Mutations in an antibody Fv against a Pedobacter helix-turn-helix protein

The binder covers a surface made up of the end of one helix, a short loop and neighbouring parts of the next helices, where exposed leucines lie among lysines and arginines. This surface belongs to a helix-turn-helix protein from an unclassified Pedobacter, and the sequence may be one domain of it. All structures and binding effects here are computed and would need to be confirmed by experiment.

Target sequence: MDAKRIVAGNVKKYRLALGLSLRKFATISDCELSQITRIENGEVNTTVNTIFKLANALGIKPAQLLEE

Starting Fv: VH: EVQLLESGGGLVQPGGSLRLSCAVSGISVSKIAMNWVRQAPGKGLEWIGIISPIGDANYATWAKGRFTISRDNSKNTVYLQMNSLRAEDTAVYYCARLRPGPSLTLFIDLWGQGTLVTVSS VL: DIQMTQSPSSVSASVGDRVTITCQSSPSDNLNTLSWYQQKPGKAPKLLIYETSNLESGVPSRFSGSGSGTDFTLTISSLQPEDFATYYCGGVDPMDGTTTFGGGTKVEIK

Predicted starting complex, target first:
């Protein structure tokens, strides 16, 4: 039920499905490495714009990052 | 059942080139993060590099420039191109699948049988 | 690049002995988990333990794994004749996607 943990788990799951390291994912999503790391650790209340940006880099719909 | 089978090993002279194949059955190669790992006779395991499902490749520092990993989805096969071979490249070469586990960490879960490359005059 | 220090490099043991093998990662990158592989002469490595402590299907329960942070252990609680082999740890650096193996531990009959 924690939105930050839902986003964290989904970002990590889809990133790993593409075989992307944290550093490579930060590069293709145009995000700082530390931002990606903190998002995947559930430490960030991720903005809507960032969710769309990450979903685009993962080749998925933004809604998929919010699915329980 | 997913299977990995390496081929293309053999005897090659120093300075020569060789392309190894890793044929995949039971799953599309486009869904696999595939490693190449080698083992010199009597020695340990040495990671060479990986090609991701999206086709991005990454290499050990010592392998960059001499070794190239590629994929042909139509043949369901991953390749290791080895150039400028030296005696120290003599090894058994394995392909190995990397996957995430339930805790979302990565590990190699499946190895091919290996193909021997001998670099000798 | 992560370095893996595996020890001991070899152990001479008898059937029924308890064998403990360790791996330590360095620098102190956050390797959350680590895997263990068994290799018999002339054969490919075989996965024993994934994500630090989970037994792969078909692996006997005498094998167990533990650890966290930089320190990880494989234990064989009662060594059997088929367990004489070389064991490797392996870890994936989440930052750059590279894989590193320990140097191996050869378990030999005393």
């Amino acid at each position: 039920m924690d939105a930050k943990r839902i986003v964290a788990g989904n970002v990590k799951k889809y990133r790993l499905a593409l075989g992307l390291s944290l550093r490579k994912f930060a590069t293709i999503s145009d995000c700082e490495l530390s931002q990606i790391t903190r998002i995947e650790n559930g430490e960030v209340n991720t903005t809507v714009n960032t969710i769309f940006k990450l979903a685009n880099a993962l080749g998925i719909k933004p809604a998929q990052l919010l699915e329980e | 059942e997913v299977q990995l089978l390496e081929s293309g090993g053999g005897l090659v002279q120093p300075g020569g080139s060789l392309r190894l194949s890793c044929a995949v059955s039971g799953i599309s190669v486009s869904k696999i993060a595939m490693n190449w790992v080698r083992q010199a006779p009597g020695k340990g395991l040495e990671w060479i590099g990986i090609i991701s499902p999206i086709g991005d490749a990454n290499y050990a520092t010592w392998a960059k420039g001499r070794f190239t990993i590629s994929r042909d989805n139509s043949k369901n096969t991953v390749y290791l191109q080895m150039n400028s071979l030296r005696a120290e490249d003599t090894a058994v070469y394995y392909c190995a699948r990397l996957r995430p586990g339930p805790s979302l960490t990565l590990f190699i879960d499946l190895w091919g049988q290996g193909t021997l490359v001998t670099v000798s005059s | 690049d992560i370095q893996m220090t595996q020890s001991p490099s070899s152990v001479s043991a008898s059937v029924g002995d308890r064998v403990t093998i360790t791996c330590q990662s360095s620098p102190s990158d956050n390797l959350n988990t680590l895997s263990w592989y068994q290799q018999k002469p002339g054969k490919a490595p075989k996965l024993l333990i994934y994500e630090t402590s989970n037994l792969e299907s078909g692996v006997p329960s005498r094998f167990s794994g533990s650890g966290s942070g930089t320190d990880f252990t494989l234990t064989i609680s009662s060594l059997q004749p088929e367990d004489f082999a070389t064991y490797y740890c392996g870890g994936v650096d989440p930052m750059d996607g590279t894989t590193t193996f320990g140097g191996g531990t050869k378990v030999e009959i005393k």

Binder residues carry the prefix H: for the heavy chain or L: for the light chain, and target residues have no prefix. Numbering is sequential along each chain and follows no antibody scheme.

At the start, CDR-H3 lies against the helix bearing K12, K13 and L16. CDR-H2 covers L18, G19 and L20 and reaches K24, while CDR-L3 meets S21, L22, R23 and L33. Each round mutates the working design, meaning the best design so far, and is compared with it.

Round 1. H:D56N and H:L104F together come out far behind in the prediction. In the working design, H:D56 of CDR-H2 forms a salt bridge with K24. H:L104 of CDR-H3 rests against K12, K13 and L16, and its backbone hydrogen-bonds to K12. The variant cannot be placed reliably on the target. Losing the charge, adding a bulky ring or both could be responsible, and neither mutation is kept.

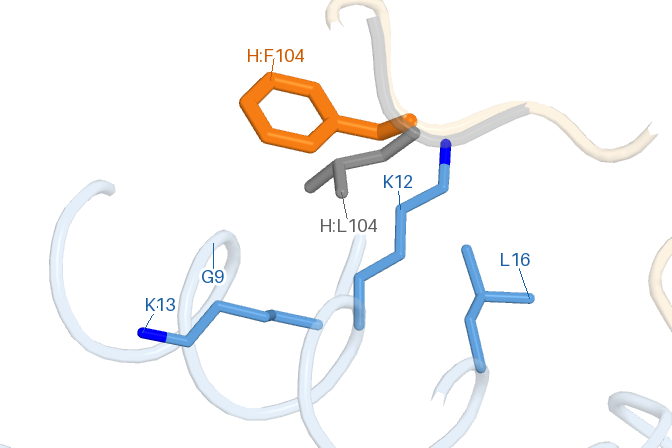
H:L104F laid onto the earlier design's pose, with the old side chain in gray, the new one in orange and target residues G9, K12, K13 and L16 in blue. In every panel, a dashed line is a polar contact in that particular model; the description keeps to bonds found in a majority of the models.

Round 2. With H:I32L and H:L104D, the Fv is expected to be a weaker binder, and both are dropped. Position H:32 in CDR-H1 has no steady target contact with either side chain. The aspartate gains a salt bridge to K12 and still touches L16, but loses the K13 contact and the backbone hydrogen bond. Contact with G19 shifts from H:S52 to H:L106. The charge pair may not repay what leucine provides, although an indirect effect of H:I32L is also possible.

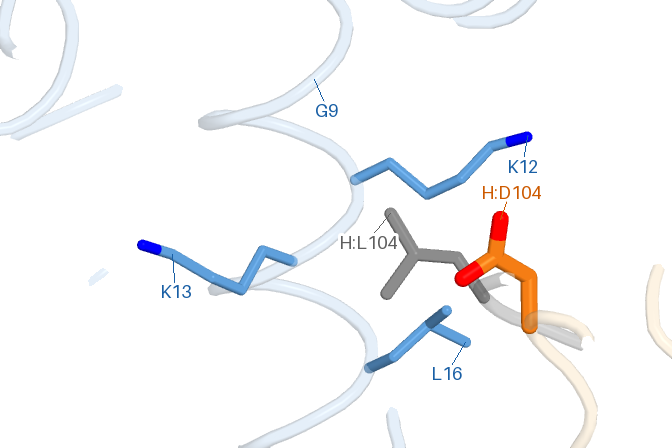
H:L104D with target residues G9, K12, K13 and L16.

Round 3. H:I54V falls behind in the prediction. The CDR-H2 isoleucine touches both L18 and L20, whereas valine, one carbon smaller, reaches only L18. Poorer coverage of this hydrophobic pair is the likely cost, and isoleucine stays.

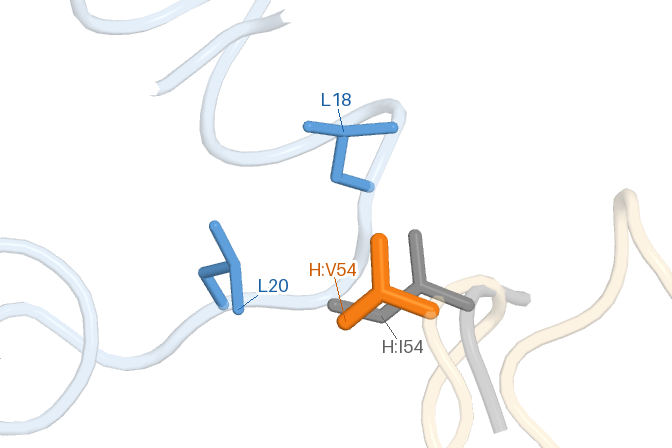
H:I54V with target residues L18 and L20.

Round 4. Combining H:L104P with L:P94Y is expected to give a much weaker binder, so the working design stands. L:P94 in CDR-L3 makes a backbone-to-backbone hydrogen bond with L22, and the variant's pose is too uncertain to show what replaces it. The pair puts a proline into one loop and takes one out of another, so either loop could lose the shape that presents its backbone to the target.

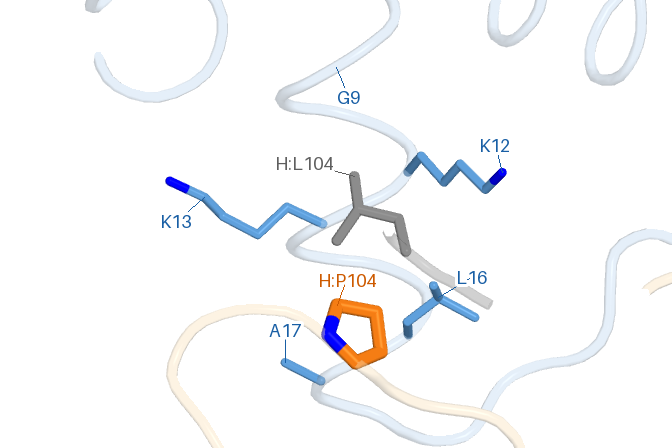
H:L104P laid onto the earlier design's pose, with target residues G9, K12, K13, L16 and A17.

Round 5. The prediction puts H:I54L with H:P100L far behind, and neither is retained. The original residues cover three target leucines, with H:I54 on L18 and L20 and H:P100 of CDR-H3 on L16. No dependable model of the new complex emerges. Both replacements are hydrophobic, which suggests that side-chain shape or loop rigidity matters at one or both sites.

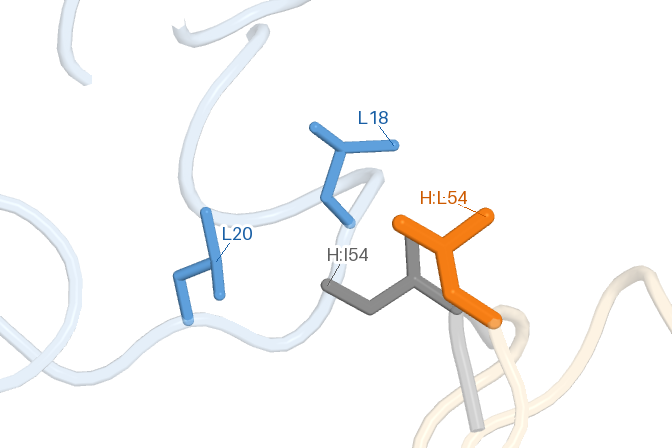
H:I54L laid onto the earlier design's pose, with target residues L18 and L20.

Round 6. H:P53I comes out about level in the prediction and is not adopted. Like proline, isoleucine at this CDR-H2 position lies against L18. It also gains a backbone-to-backbone hydrogen bond with that residue, plausibly through the amide hydrogen that proline lacks. H:S52 loses its packing against G19, and the changes may roughly cancel.

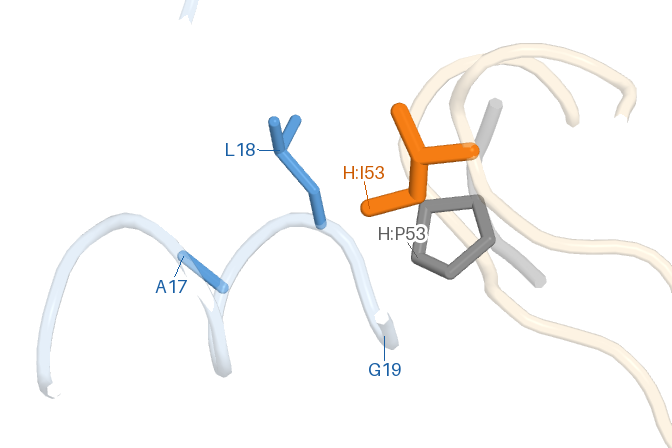
H:P53I with target residues A17, L18 and G19.

Round 7. H:P53T comes out ahead in the prediction and enters the working design. Threonine keeps the L18 packing and makes the same backbone bond as isoleucine, while its hydroxyl adds a hydrogen bond to the L18 backbone. Packing is lost between H:S52 and G19 and between H:P100 and L16. The comparison with isoleucine points to the hydroxyl as the useful feature, perhaps because backbone groups at a helix end have few partners within the helix.

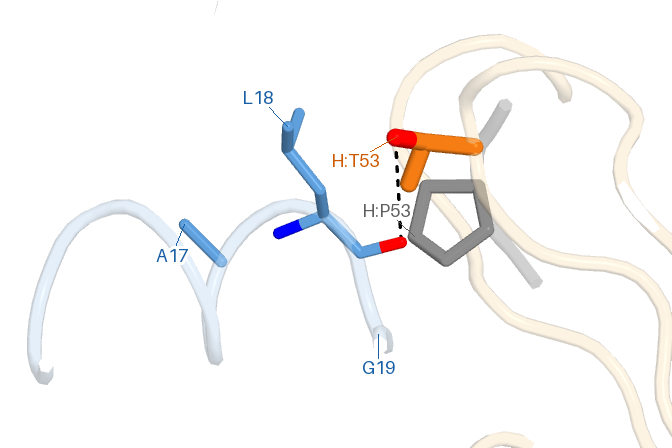
H:P53T with target residues A17, L18 and G19.

Round 8. A much weaker binder is expected from H:L104G, which is discarded. The variant has no trustworthy pose. Glycine removes the side chain that covers K12, K13 and L16 and probably loosens CDR-H3, which could also put the backbone bond to K12 at risk.

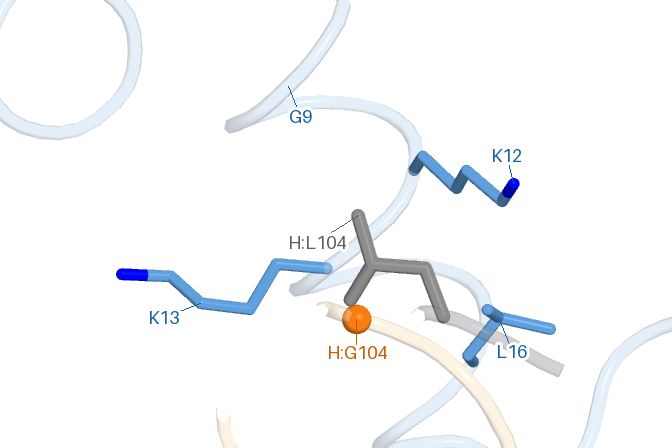
H:L104G with target residues G9, K12, K13 and L16.

Round 9. H:S52N lands far behind in the prediction, and serine remains. This CDR-H2 residue only grazes L18, G19 and L20, and the variant's contacts cannot be assigned with confidence. Such light contact does not explain the size of the loss, though there may be too little room beside the target loop for asparagine.

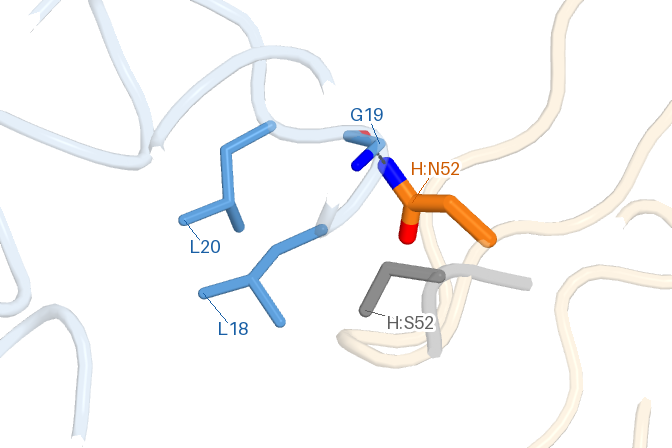
H:S52N with target residues L18, G19 and L20.

Round 10. L:M95F is expected to make the Fv a far weaker binder and is set aside. The CDR-L3 methionine lies against L22 and L33 and shares a backbone hydrogen bond with R23. Phenylalanine keeps all of these and adds a bond from its backbone to S21, so the contacts do not account for the result. A rigid ring may fit these leucines less comfortably than a flexible chain.

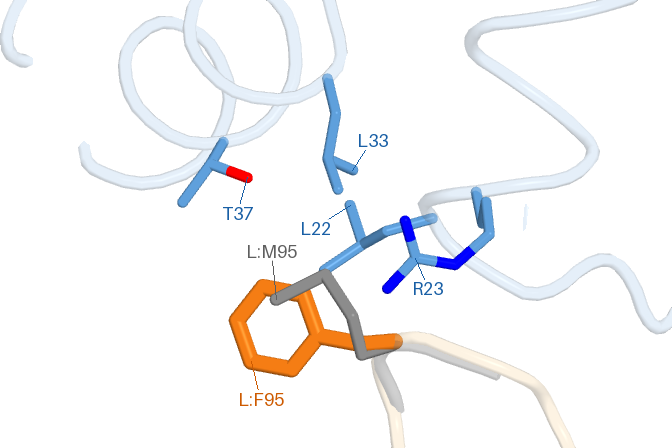
L:M95F with target residues L22, R23, L33 and T37.

Round 11. H:L104I comes out far behind in the prediction, leaving leucine in place. The model gives no reliable arrangement to compare with leucine's contacts at K12, K13 and L16. The two side chains are isomers, so the loss probably reflects shape, with isoleucine branching closer to the backbone.

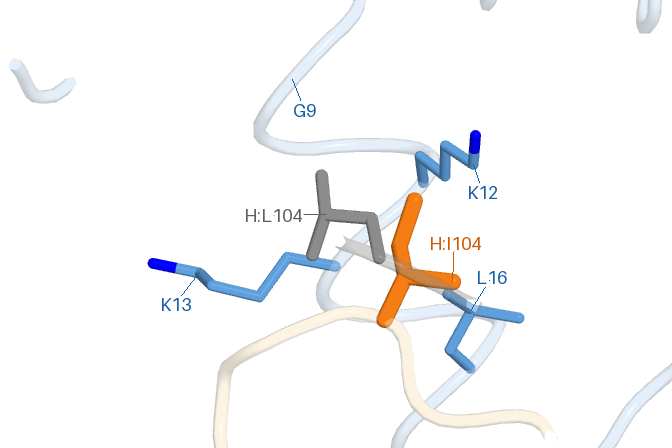
H:L104I laid onto the earlier design's pose, with target residues G9, K12, K13 and L16.

Round 12. The pair H:A33T and H:L104H is expected to yield a much weaker binder and is not carried forward. H:A33 in CDR-H1 only brushes L18 and G19, and the variant's placement is uncertain. Threonine might crowd that spot, or the polar histidine ring might substitute poorly for leucine along the helix. The two effects cannot be separated.

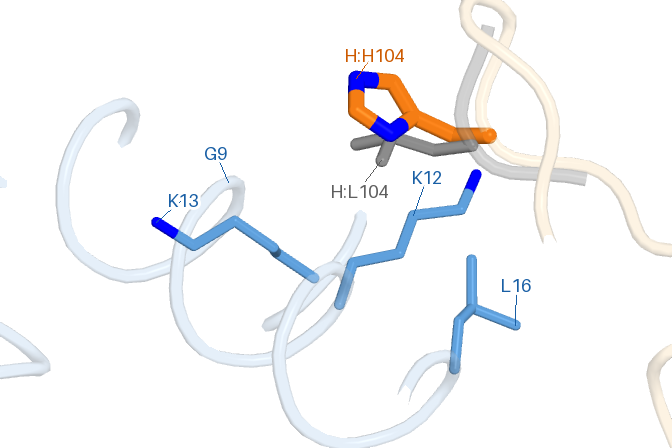
H:L104H with target residues G9, K12, K13 and L16.

Round 13. L:P94A with L:G97N moves ahead in the prediction, and both CDR-L3 mutations join the working design. Alanine retains the backbone bond with L22 and now also packs against it. Where glycine scarcely reaches S21, asparagine rests on it and hydrogen-bonds to the G19 backbone. Elsewhere, H:P100 regains L16, L:M95 gains packing against R23, and H:I54 loses L18. A closer fit to the target loop may explain the gain, but neither mutation is tested alone.

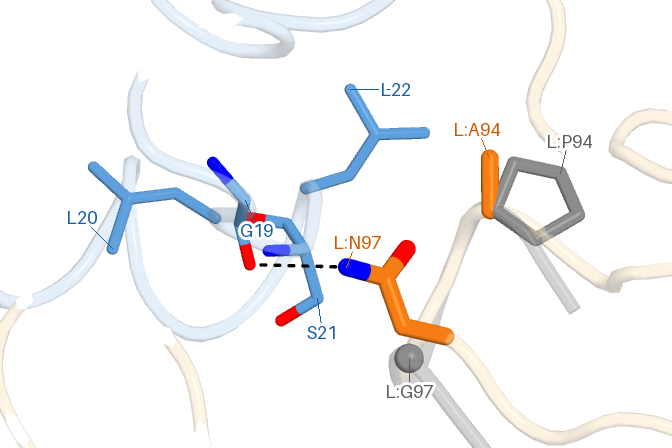
L:P94A and L:G97N with target residues G19, L20, S21 and L22.

Round 14. H:L104I, made in the updated working design, is again expected to be a far weaker binder and is dropped. This time its contacts can be read. The backbone bond to K12 survives, but packing against K12, K13 and L16 disappears, and H:P100 also loses L16. This supports the inference that leucine's shape matters and that the hydrogen bond alone is insufficient.

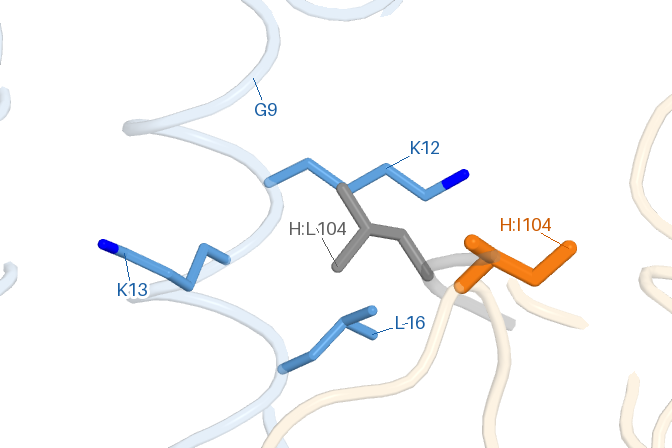
H:L104I with target residues G9, K12, K13 and L16.

Round 15. H:L106T together with L:N30Y is expected to give a stronger binder, and both are kept. In CDR-L1, asparagine makes only glancing contact with L22, whereas tyrosine lies against both L22 and T37. In CDR-H3, threonine preserves its position's contact with L16, although H:L104 loses its own. L:M95 gains a backbone-to-backbone bond with L22. The extra surface covered by the ring is a plausible source of the gain, but H:L106T may also contribute.

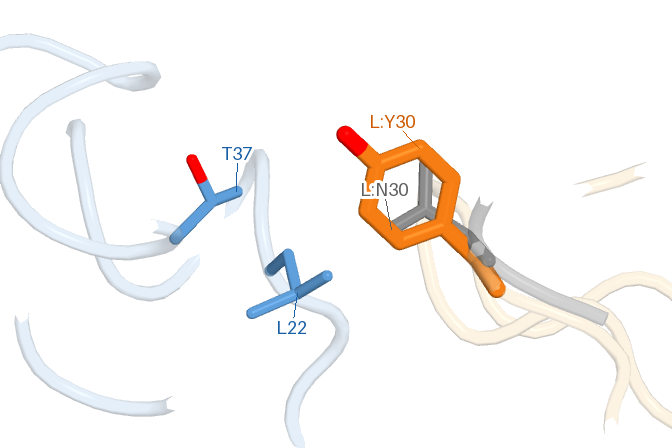
L:N30Y with target residues L22 and T37.

The best design overall is that of round 15, which carries H:P53T, H:L106T, L:N30Y, L:P94A and L:G97N. It comes out far ahead of the starting Fv in the prediction, and its interface is modelled with confidence.

Final Fv: VH: EVQLLESGGGLVQPGGSLRLSCAVSGISVSKIAMNWVRQAPGKGLEWIGIISTIGDANYATWAKGRFTISRDNSKNTVYLQMNSLRAEDTAVYYCARLRPGPSLTTFIDLWGQGTLVTVSS VL: DIQMTQSPSSVSASVGDRVTITCQSSPSDYLNTLSWYQQKPGKAPKLLIYETSNLESGVPSRFSGSGSGTDFTLTISSLQPEDFATYYCGGVDAMDNTTTFGGGTKVEIK

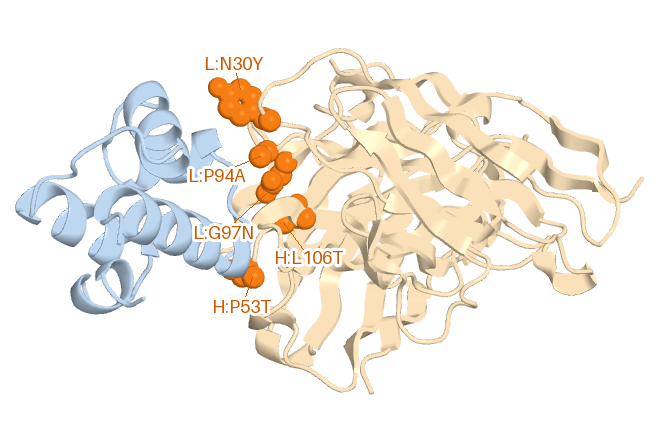
The whole final complex, with the target in pale blue, the binder in pale orange and the side chains that differ from the start as orange spheres.

Against this target, the predictions favor closely fitted cover of the exposed leucines, combined with hydrogen bonds to the backbone from L18 to R23. On the heavy chain, they favor leucine at H:104 against K12 and K13, a small hydroxyl-bearing threonine at H:53 for the L18 backbone, and isoleucine at H:54 to reach L20. H:P100 and H:T106 cover L16. H:D56 stays against K24, though without its initial salt bridge.

On the light chain, the favored arrangement surrounds L22 with an aromatic tyrosine at L:30, a small alanine at L:94 and a flexible methionine at L:95, which also reaches R23 and L33. Asparagine at L:97 bonds to the G19 backbone, and the unmutated L:D96 forms a salt bridge with R23. Support for the new residues at L:30, L:94, L:97 and H:106 comes only from paired mutations.

The predictions argue against shortening H:I54 to valine, enlarging H:S52 to asparagine or exchanging L:M95 for phenylalanine. Most consistently, they disfavor replacing H:L104: glycine and even isoleucine fall far behind as single mutations, and every pair that alters this leucine also falls behind.